# Reshaping a nanobody against an Alicyclobacillus DUF1806 family protein

Target, a DUF1806 family protein or one domain of it: MGPIQRVLADEKLQSFVGQEVYLHLETTNGAYAGNNPSGGMAVCAYIRNVKVKFSRASITGLGPYRAGMKMDGGWIYAEGLTDWEETPDGKLLFAGYDNEGRLAVSLEISKTPFRV

Starting nanobody: QVQLVESGGGLVQTGGSLRLSCAASGRTFDIRVVGWFRQAPGKEREFVSSIYRHTGRAFYANSVKGRFTISRDNAKNTVYLQMNSLKAEDTAVYYCAASEFLTRRPYDEDMYGYWGQGTQVTVSS

In silico complex, binder last:
């Protein structure tokens, strides 16, 4: 995993447009992102292994980046993205790290279901 | 698919040490987080420790901080749990678990889709 290369990441994300894919998305309330693992009160939203179909998708910004994915009737956005990786089988991972290296946002997209 | 196999459990005296191993096989490039959980007889399964595979950042339950150390060897697809200063309260079946999701909640067992069979750790006085 390394720093987002916007143009390449944009192309890779766009390759999922027009087909059914699976999405993981986790967000945090930044003030709570560094909470200890013993169950601190982090306010988070999760989307886990949801099947979606995008009509448009893009990576925008100058760093940190935003992923935007248009569905029929709505959008999914992930802000604050700093790092990314593609697996050998074509899954995409985007991650956002804060100034202290804490994970603040995670977005994963796959053509096949994730194990949940 | 991913398979996880724990090893290194056994009987040890209070104050002793054990090193658990979790070997992963299959589509191991999908693994983002590896965690250790434990379940003592009559109790609910609880979080012990976890590690982000790519950064090596580690997380610990308060009950094991300073005594247990998690580490990884990505070349061998193996995660280790070094358990020092063992107490009777550490007696449990220890499970290795893996997640395909890079999560801020590595202590939450619901984030883990793959589970090993468990290895028994018994700490006697």
């Amino acid at each position: 995993m390394g720093p987002i290369q916007r143009v390449l990441a944009d192309e890779k994300l766009q390759s999922f447009v027009g087909q059914e894919v699976y999405l993981h998305l986790e967000t945090t309330n930044g003030a709570y992102a560094g909470n200890n693992p013993s169950g601190g009160m982090a306010v988070c939203a999760y989307i886990r292994n949801v099947k979606v179909k995008f009509s448009r998708a893009s990576i925008t910004g100058l760093g940190p980046y935003r992923a935007g994915m248009k569905m029929d009737g709505g959008w999914i956005y992930a802000e604050g993205l700093t790092d990314w990786e593609e697996t050998p089988d074509g899954k995409l991972l985007f991650a956002g790290y804060d100034n202290e290296g804490r994970l603040a946002v995670s977005l994963e997209i796959s053509k096949t279901p994730f194990r949940v | 698919q991913v398979q996880l196999v724990e090893s290194g459990g056994g009987l040890v005296q209070t104050g002793g040490s054990l090193r658990l191993s979790c070997a992963a096989s299959g589509r191991t490039f999908d693994i983002r987080v590896v965690g250790w959980f434990r379940q003592a007889p009559g109790k609910e399964r609880e979080f012990v420790s976890s590690i982000y595979r790519h950064t090596g950042r580690a997380f610990y339950a308060n009950s094991v901080k300073g005594r247990f150390t998690i580490s990884r060897d990505n070349a061998k697809n193996t995660v280790y749990l070094q358990m020092n200063s063992l107490k009777a309260e550490d007696t449990a079946v220890y499970y290795c678990a893996a997640s395909e999701f890079l999560t801020r909640r590595p202590y939450d067992e619901d984030m883990y889709g793959y589970w090993g069979q468990g290895t028994q750790v018994t700490v006697s006085s």

The site is a stretch of the target's strands and adjoining loops. The binder's CDR3 lies across strand residues His24, Glu26, Tyr46 and Ser106, its CDR1 meets the region around Asp89, and its CDR2 reaches Tyr97 and Arg102. Numbering runs sequentially along each chain, without an antibody scheme, and every swap is in the binder. All structures and outcomes here are computed, and none has been tested experimentally.

## Arg105→Lys/Pro106→Tyr

Arg105 rests against target Tyr46 and hydrogen-bonds to it, while Pro106 has no steady partner. Predicted binding is stronger, so this mutant becomes the running best. Lys105 and binder Arg104 now lean on target Val43, and Tyr106 makes no lasting contact. Removing the proline may let the loop settle differently.

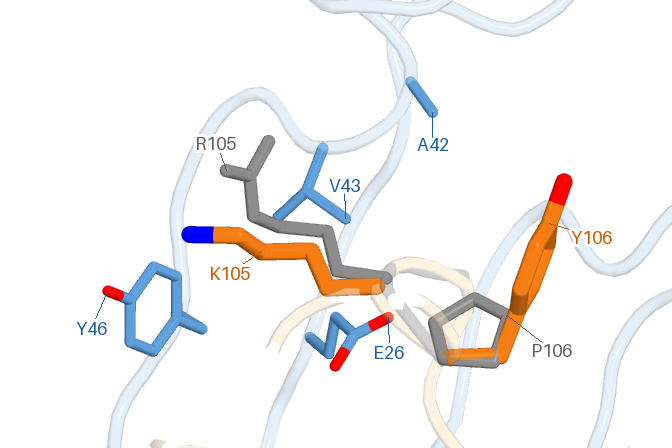
Arg105→Lys/Pro106→Tyr near target Val43 and Tyr46, with old side chains gray, new ones orange and target residues blue. Throughout, dashed lines are the polar contacts of just the one model drawn; the text counts only contacts that most of the models share.

## Phe101→His/Asp108→Arg

Phe101 sits against target His24, Phe114 and Val116; Asp108 has no regular contact. The mutant comes out behind in the prediction. His101 hydrogen-bonds to target His24 and Glu108, and Arg108 grazes Tyr46. Binder Arg32 loses its salt bridge to target Glu108, and binder Leu102 leaves Leu93, which may outweigh the gains.

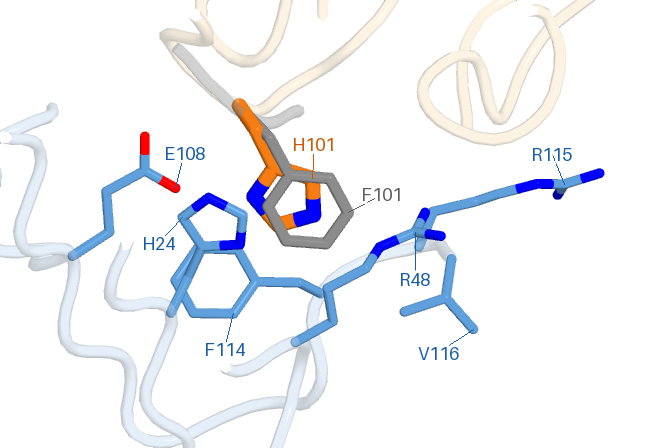
Phe101→His among target His24, Glu108 and Phe114.

## Phe101→Gln/Tyr114→Asp

Phe101 occupies the target's His24 patch, and Tyr114 lies along target Arg115. Together the swaps are predicted to be harmful. Asp114 forms a salt bridge with Arg115. Gln101 hydrogen-bonds to target Arg48 but gives up Phe114 and Val116, so lost nonpolar packing is a plausible cost.

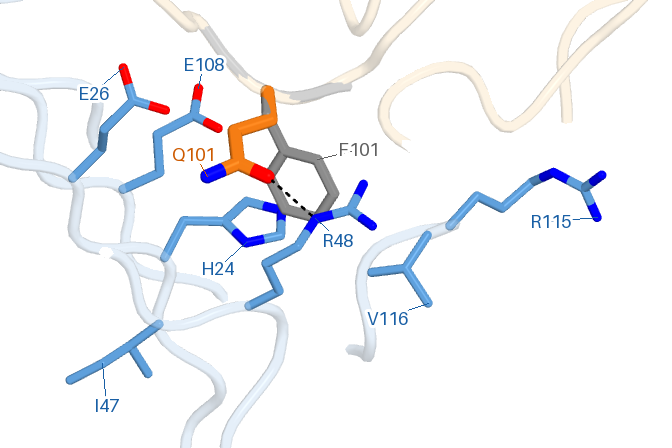
Phe101→Gln beside target His24 and Arg48.

## Leu102→Val/Lys105→Glu

Leu102 nestles against target Leu93 and Leu103, its backbone hydrogen-bonded to Ser106 and Glu108. Lys105 touches target Val43. Predicted binding is far weaker, and the binder cannot be placed reliably. Valine may underfill the leucine's niche, or the glutamate may be repelled by target Glu26.

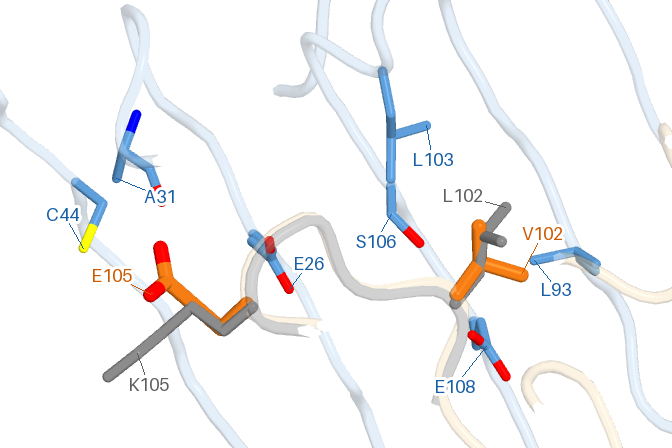
Leu102→Val/Lys105→Glu with target Glu26, Leu93 and Leu103.

## Asp30→Ser/Phe101→Tyr/Gly113→Ala

Asp30 pairs with target Lys91 but lies near the like-charged Asp89. Phe101 covers the His24 patch, and Gly113 makes a backbone hydrogen bond to target Arg115. The prediction puts this mutant behind. Ser30 loses contact, while Ala113 meets target Arg115 and Val116. Tyr101 turns toward target Leu25 and Glu26, and binder Leu102 loses its backbone bond to Glu108, suggesting a disturbed loop.

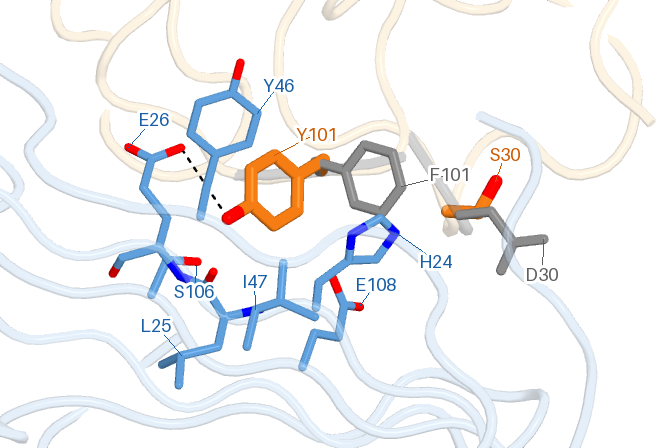
Phe101→Tyr/Asp30→Ser, with target His24, Leu25 and Glu26 drawn.

## Thr55→Gly/Phe101→Leu/Leu102→Val/Lys105→Ile

Thr55 brushes target Tyr97, Phe101 lies on His24, Leu102 on Leu93 and Leu103, and Lys105 on Val43. This combination falls far behind in the prediction. Leu101 and Ile105 both find packing partners, but Gly55 has none and Val102 no longer reaches target Leu93. The CDR2 hydrogen bonds to target Tyr97 and Gly101 also vanish, as does binder Arg32's bridge to Glu108, so the damage is probably spread out.

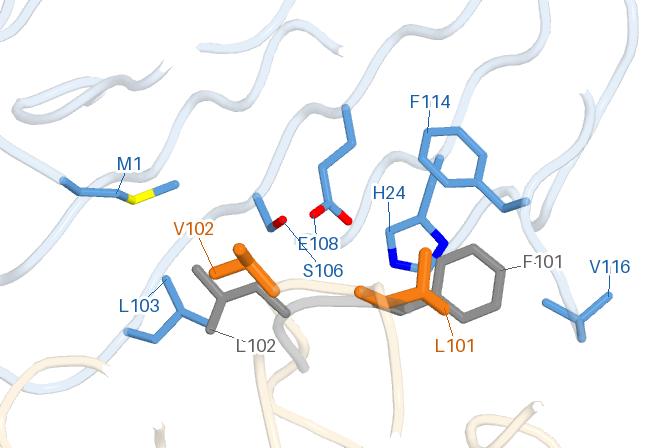
Leu102→Val/Phe101→Leu near target His24, Leu103 and Glu108.

## Phe29→Pro/Gly113→Asn

Phe29 rests on target Pro88, and Gly113 bonds through its backbone to target Arg115. The pair is predicted to be very harmful. Asn113 stays engaged with Arg115, but Pro29 only skims target Thr87 and Pro88. Proline removes an aromatic surface and may also distort CDR1.

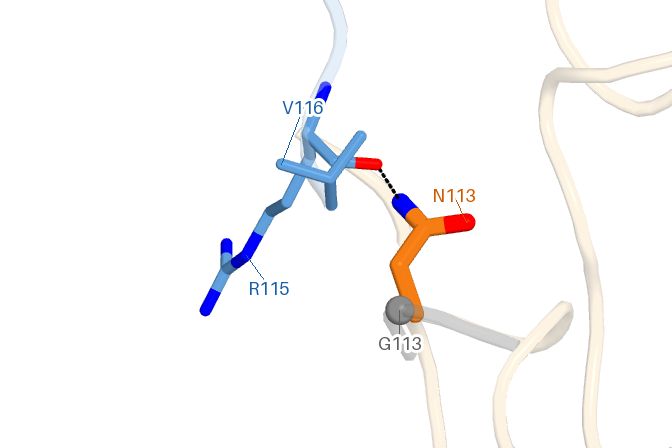
Gly113→Asn next to target Arg115 and Val116.

## Arg104→Asn/Met111→Leu

Arg104 lies over target Thr28, Ala42 and Val43, with a backbone hydrogen bond to Glu26. Met111 touches target Arg48. Predicted binding is essentially unchanged, and the running best stays. Asn104 keeps the backbone bond and adds hydrogen bonds to target Glu26 and Leu103; Leu111 still meets Arg48. The arginine's charge appears dispensable.

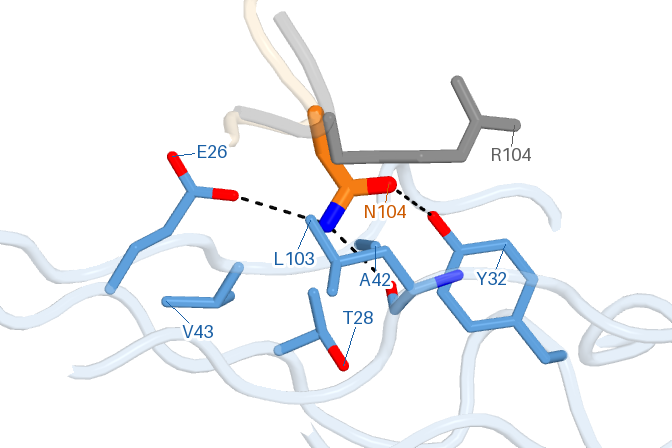
Arg104→Asn among target Glu26, Thr28 and Leu103.

## Arg32→Ser/Leu102→Ser

Arg32 forms salt bridges with target Glu85 and Glu108 and shares target Leu93 with Leu102. The mutant comes out far behind, with no dependable binding mode in the prediction. Serines supply neither charge nor nonpolar bulk, which probably leaves this patch unsupported.

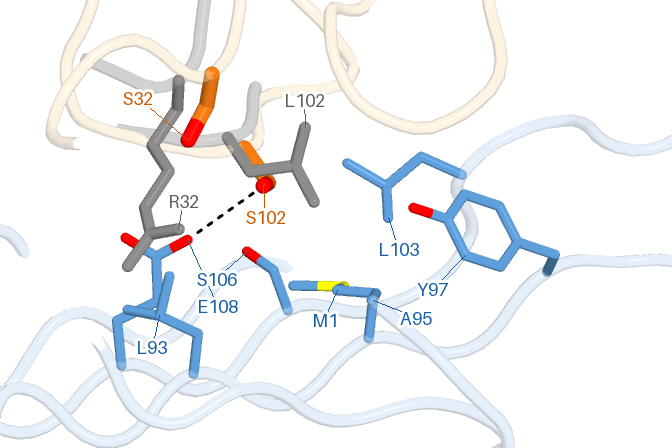
Leu102→Ser/Arg32→Ser near target Leu93, Leu103 and Glu108.

## His54→Leu/Arg57→Lys/Arg104→Asn/Tyr107→Phe

His54 hydrogen-bonds to target Tyr97, Arg57 to the Gly101 backbone, and Arg104 to Glu26. Tyr107 lightly touches target Gly39 and Gly40. Predicted binding is much weaker, and the docking becomes uncertain. Since Asn104 was tolerated earlier, suspicion falls on the other swaps, especially those altering CDR2's hydrogen-bonding groups.

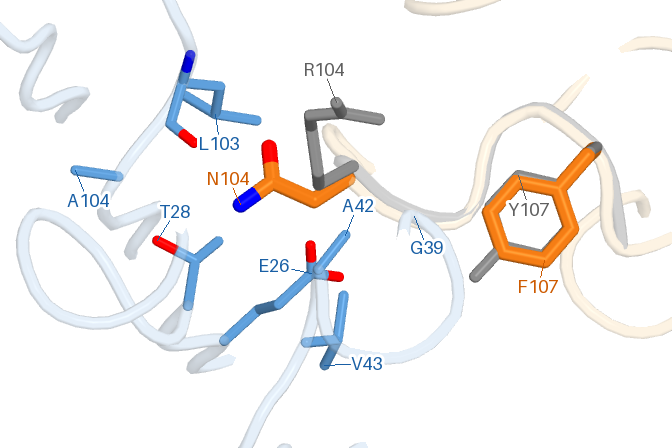
Arg104→Asn/Tyr107→Phe laid onto the running best's pose, near target Glu26, Gly39 and Val43.

## Arg32→His/Leu102→Trp

Arg32 bridges to target Glu85 and Glu108, and Leu102 fits against Leu93 and Leu103. These swaps are predicted to be harmful. His32 keeps target Leu93 but neither salt bridge. Trp102 retains the backbone bonds and reaches target Met1 and Tyr97, while binder His54 switches from Tyr97 to Glu85. The larger ring apparently does not repay the lost charge pairs.

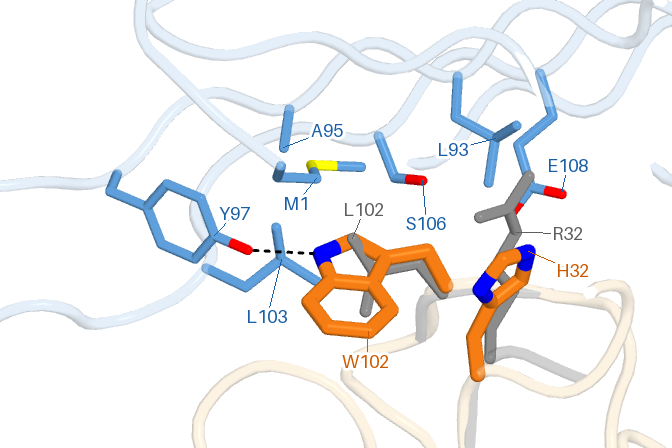
Leu102→Trp/Arg32→His with target Met1, Leu93 and Tyr97.

## Asp30→Ser/Arg57→Ile/Glu100→Pro/Phe101→Tyr

Asp30 pairs with target Lys91, Arg57 holds Gly101 and Arg102, Glu100 contacts Phe114 and Arg115, and Phe101 lies on His24. Predicted binding weakens. Tyr101 sits against target His24, Arg48 and Phe114, but Ser30 touches nothing steadily, Ile57 only grazes Gly101, and Pro100 lets go of Arg115. These scattered polar losses probably add up.

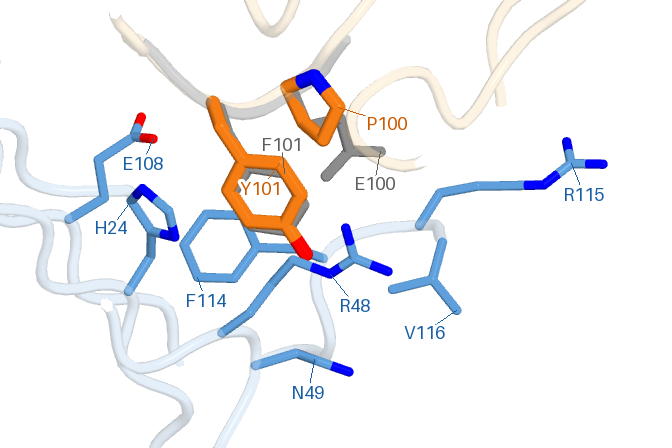
Phe101→Tyr/Glu100→Pro beside target His24, Phe114 and Arg115.

## Arg57→Ile/Leu102→Tyr

Arg57 hydrogen-bonds to the target's Gly101 backbone, and Leu102 lies between target Leu93 and Leu103. The prediction leaves this mutant far behind and without a trustworthy placement. Isoleucine cannot make that side-chain bond, and tyrosine may fit the leucine's niche poorly.

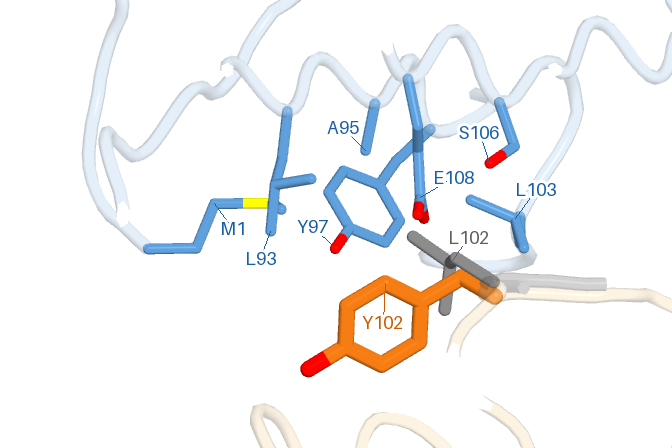
Leu102→Tyr near target Leu93, Tyr97 and Leu103.

## Arg104→Ile/Lys105→Gly/Asp108→Arg

Arg104 spans target Thr28, Ala42 and Val43 and bonds to Glu26 through its backbone. Lys105 touches Val43, and Asp108 has no steady partner. The mutant comes out ahead in the prediction and becomes the running best.

Ile104 keeps the backbone bond and settles among target Glu26, Thr27, Val43, Leu103, Ala104 and Val105, a largely nonpolar pocket that suits a branched side chain. Gly105 and Arg108 make only glancing contacts. Binder framework residues Phe47, Asn62 and Lys65 now engage target Pro37 and Ser38. Better pocket filling and a more flexible loop may both contribute.

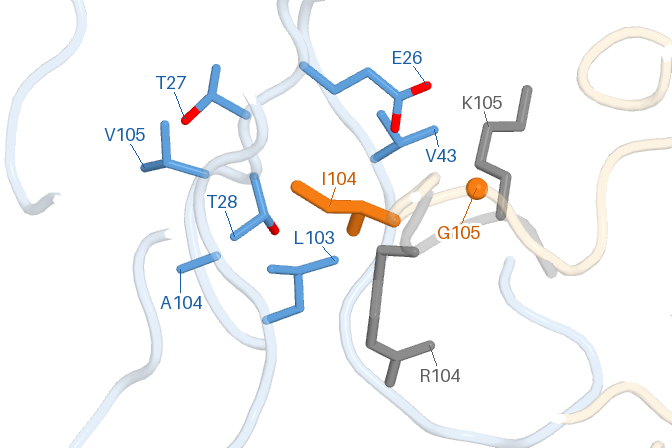
Arg104→Ile/Lys105→Gly among target Thr27, Val43, Leu103 and Val105.

## Asp30→Glu/Gly105→Lys/Tyr107→Asp/Met111→Gly

Asp30 pairs with target Lys91, and Gly105 skims Glu26 and Val43. Tyr107 now lies against target Asn36, Pro37 and Ala42 and hydrogen-bonds to Val43's backbone, while Met111 covers Val43 and Tyr46. Predicted binding is far weaker. The binder shifts and loses its framework contacts. Lys105 finds target Cys44, but Glu30 misses Lys91, Asp107 detaches and Gly111 only brushes Arg48. Stripping out the tyrosine and methionine likely removes support for the target's Pro37 loop.

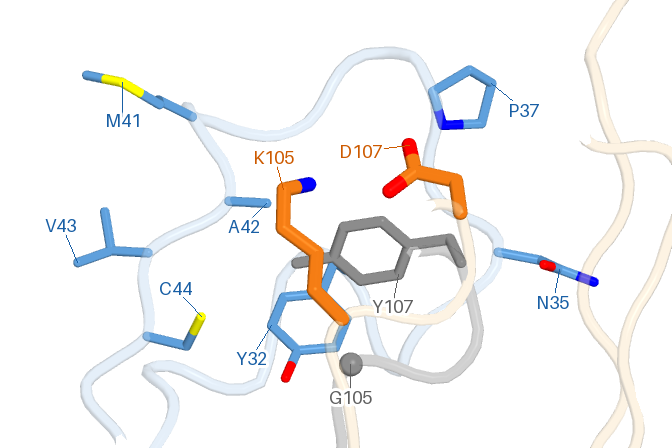
Tyr107→Asp/Gly105→Lys near target Pro37, Ala42 and Cys44.

## Arg27→Ser/Asp30→Asn/Arg108→Lys/Tyr112→Asn

Arg27 and Asp30 form salt bridges with target Asp89 and Lys91, respectively. Arg108 grazes target Val43 and Tyr46, and Tyr112 has no regular contact. The set is predicted to be very harmful, leaving no credible docked structure. Neutralizing both CDR1 charges may release that edge, though Tyr112 could also matter to CDR3's own shape.

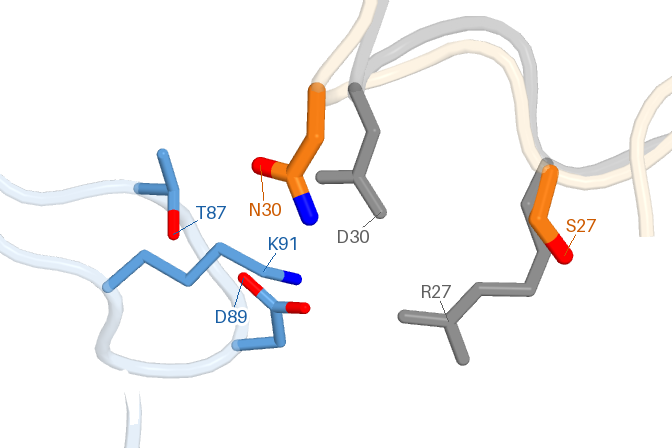
Asp30→Asn/Arg27→Ser laid onto the running best's pose, beside target Asp89 and Lys91.

## Arg32→Tyr/Tyr107→His/Met111→Glu

Arg32 bridges to target Glu85 and Glu108, Tyr107 supports the Pro37 loop, and Met111 covers Val43 and Tyr46. This mutant lands far behind in the prediction. Tyr32 offers target Glu85 only a hydrogen bond, and His107 just skims Met41. Glu111 bonds to target Tyr46 and Arg48 but sits near the like-charged Glu26. Framework bonds to target Pro37 and Ser38 disappear, again suggesting a loosened grip on that loop.

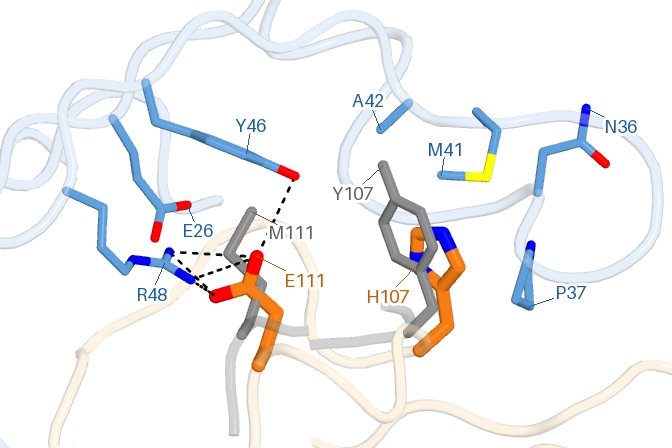
Tyr107→His/Met111→Glu with target Glu26, Pro37, Met41 and Arg48.

## Phe101→His/Glu109→Pro/Gly113→Ala/Tyr114→Glu

Phe101 now touches target His24, Glu26, Ser106 and Glu108, while Glu109 has no steady partner. Gly113 and Tyr114 both contact target Arg115. Predicted binding is stronger, and the mutant becomes the running best.

His101 lies against target His24 and Phe114 and hydrogen-bonds to Glu108. Ala113 meets target Arg115 and Val116, and Glu114 forms a salt bridge with Arg115. Pro109 stays out of contact but may stiffen the loop. The gain comes despite losing binder Asp30's bridge to Lys91. His101, Ala113 and an acid at 114 each appeared in mutants that fell behind, so their value may depend on their neighbors.

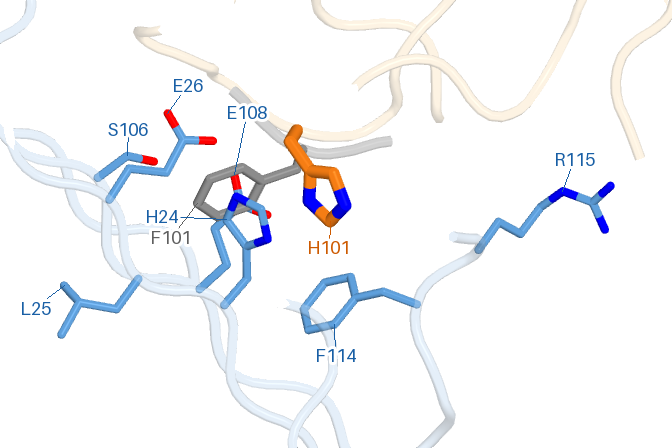
Phe101→His among target His24, Glu108 and Phe114.

## What the predictions favor

The best design overall is this last mutant: QVQLVESGGGLVQTGGSLRLSCAASGRTFDIRVVGWFRQAPGKEREFVSSIYRHTGRAFYANSVKGRFTISRDNAKNTVYLQMNSLKAEDTAVYYCAASEHLTIGYYRPDMYAEWGQGTQVTVSS

Relative to the start, it carries Phe101→His/Arg104→Ile/Arg105→Gly/Pro106→Tyr/Asp108→Arg/Glu109→Pro/Gly113→Ala/Tyr114→Glu. It comes out far ahead in the prediction, although confidence in its interface is only moderate.

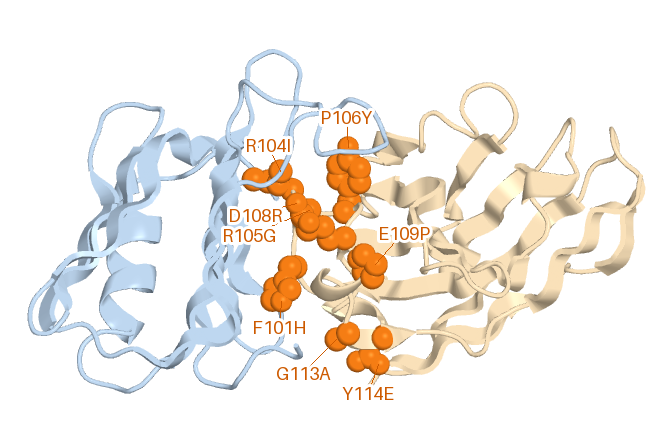
The whole final complex, with the target pale blue, the binder pale orange and side chains that differ from the start as orange spheres.

No swap was tested alone, so the preferences are inferred from combinations. The predictions favor a CDR3 whose backbone bonds to target Ser106 and Glu108 at position 102, and to Glu26 at 104. Leucine suits binder position 102, where every mutant with a smaller or aromatic replacement falls behind. Isoleucine at 104 fills the pocket by target Val43 and Leu103, with glycine beside it at 105. Position 101 accepts a phenylalanine or histidine ring against target His24.

Around that core, the predictions favor binder Tyr107 and the framework against the target's Pro37 loop, a nonpolar side chain at 111 over Tyr46, and Ala113 with Glu114 at target Arg115. They also favor keeping binder Arg32 opposite Glu85, Arg27 opposite Asp89, Phe29 on Pro88, and the hydrogen bonds from His54 and Arg57 to target Tyr97 and Gly101.

The changes to avoid, by these predictions, are neutralizing CDR1's charges, putting proline at 29, and trading the packing side chains at 102, 107 and 111 for small or acidic ones. New polar contacts seldom appear to compensate for those losses.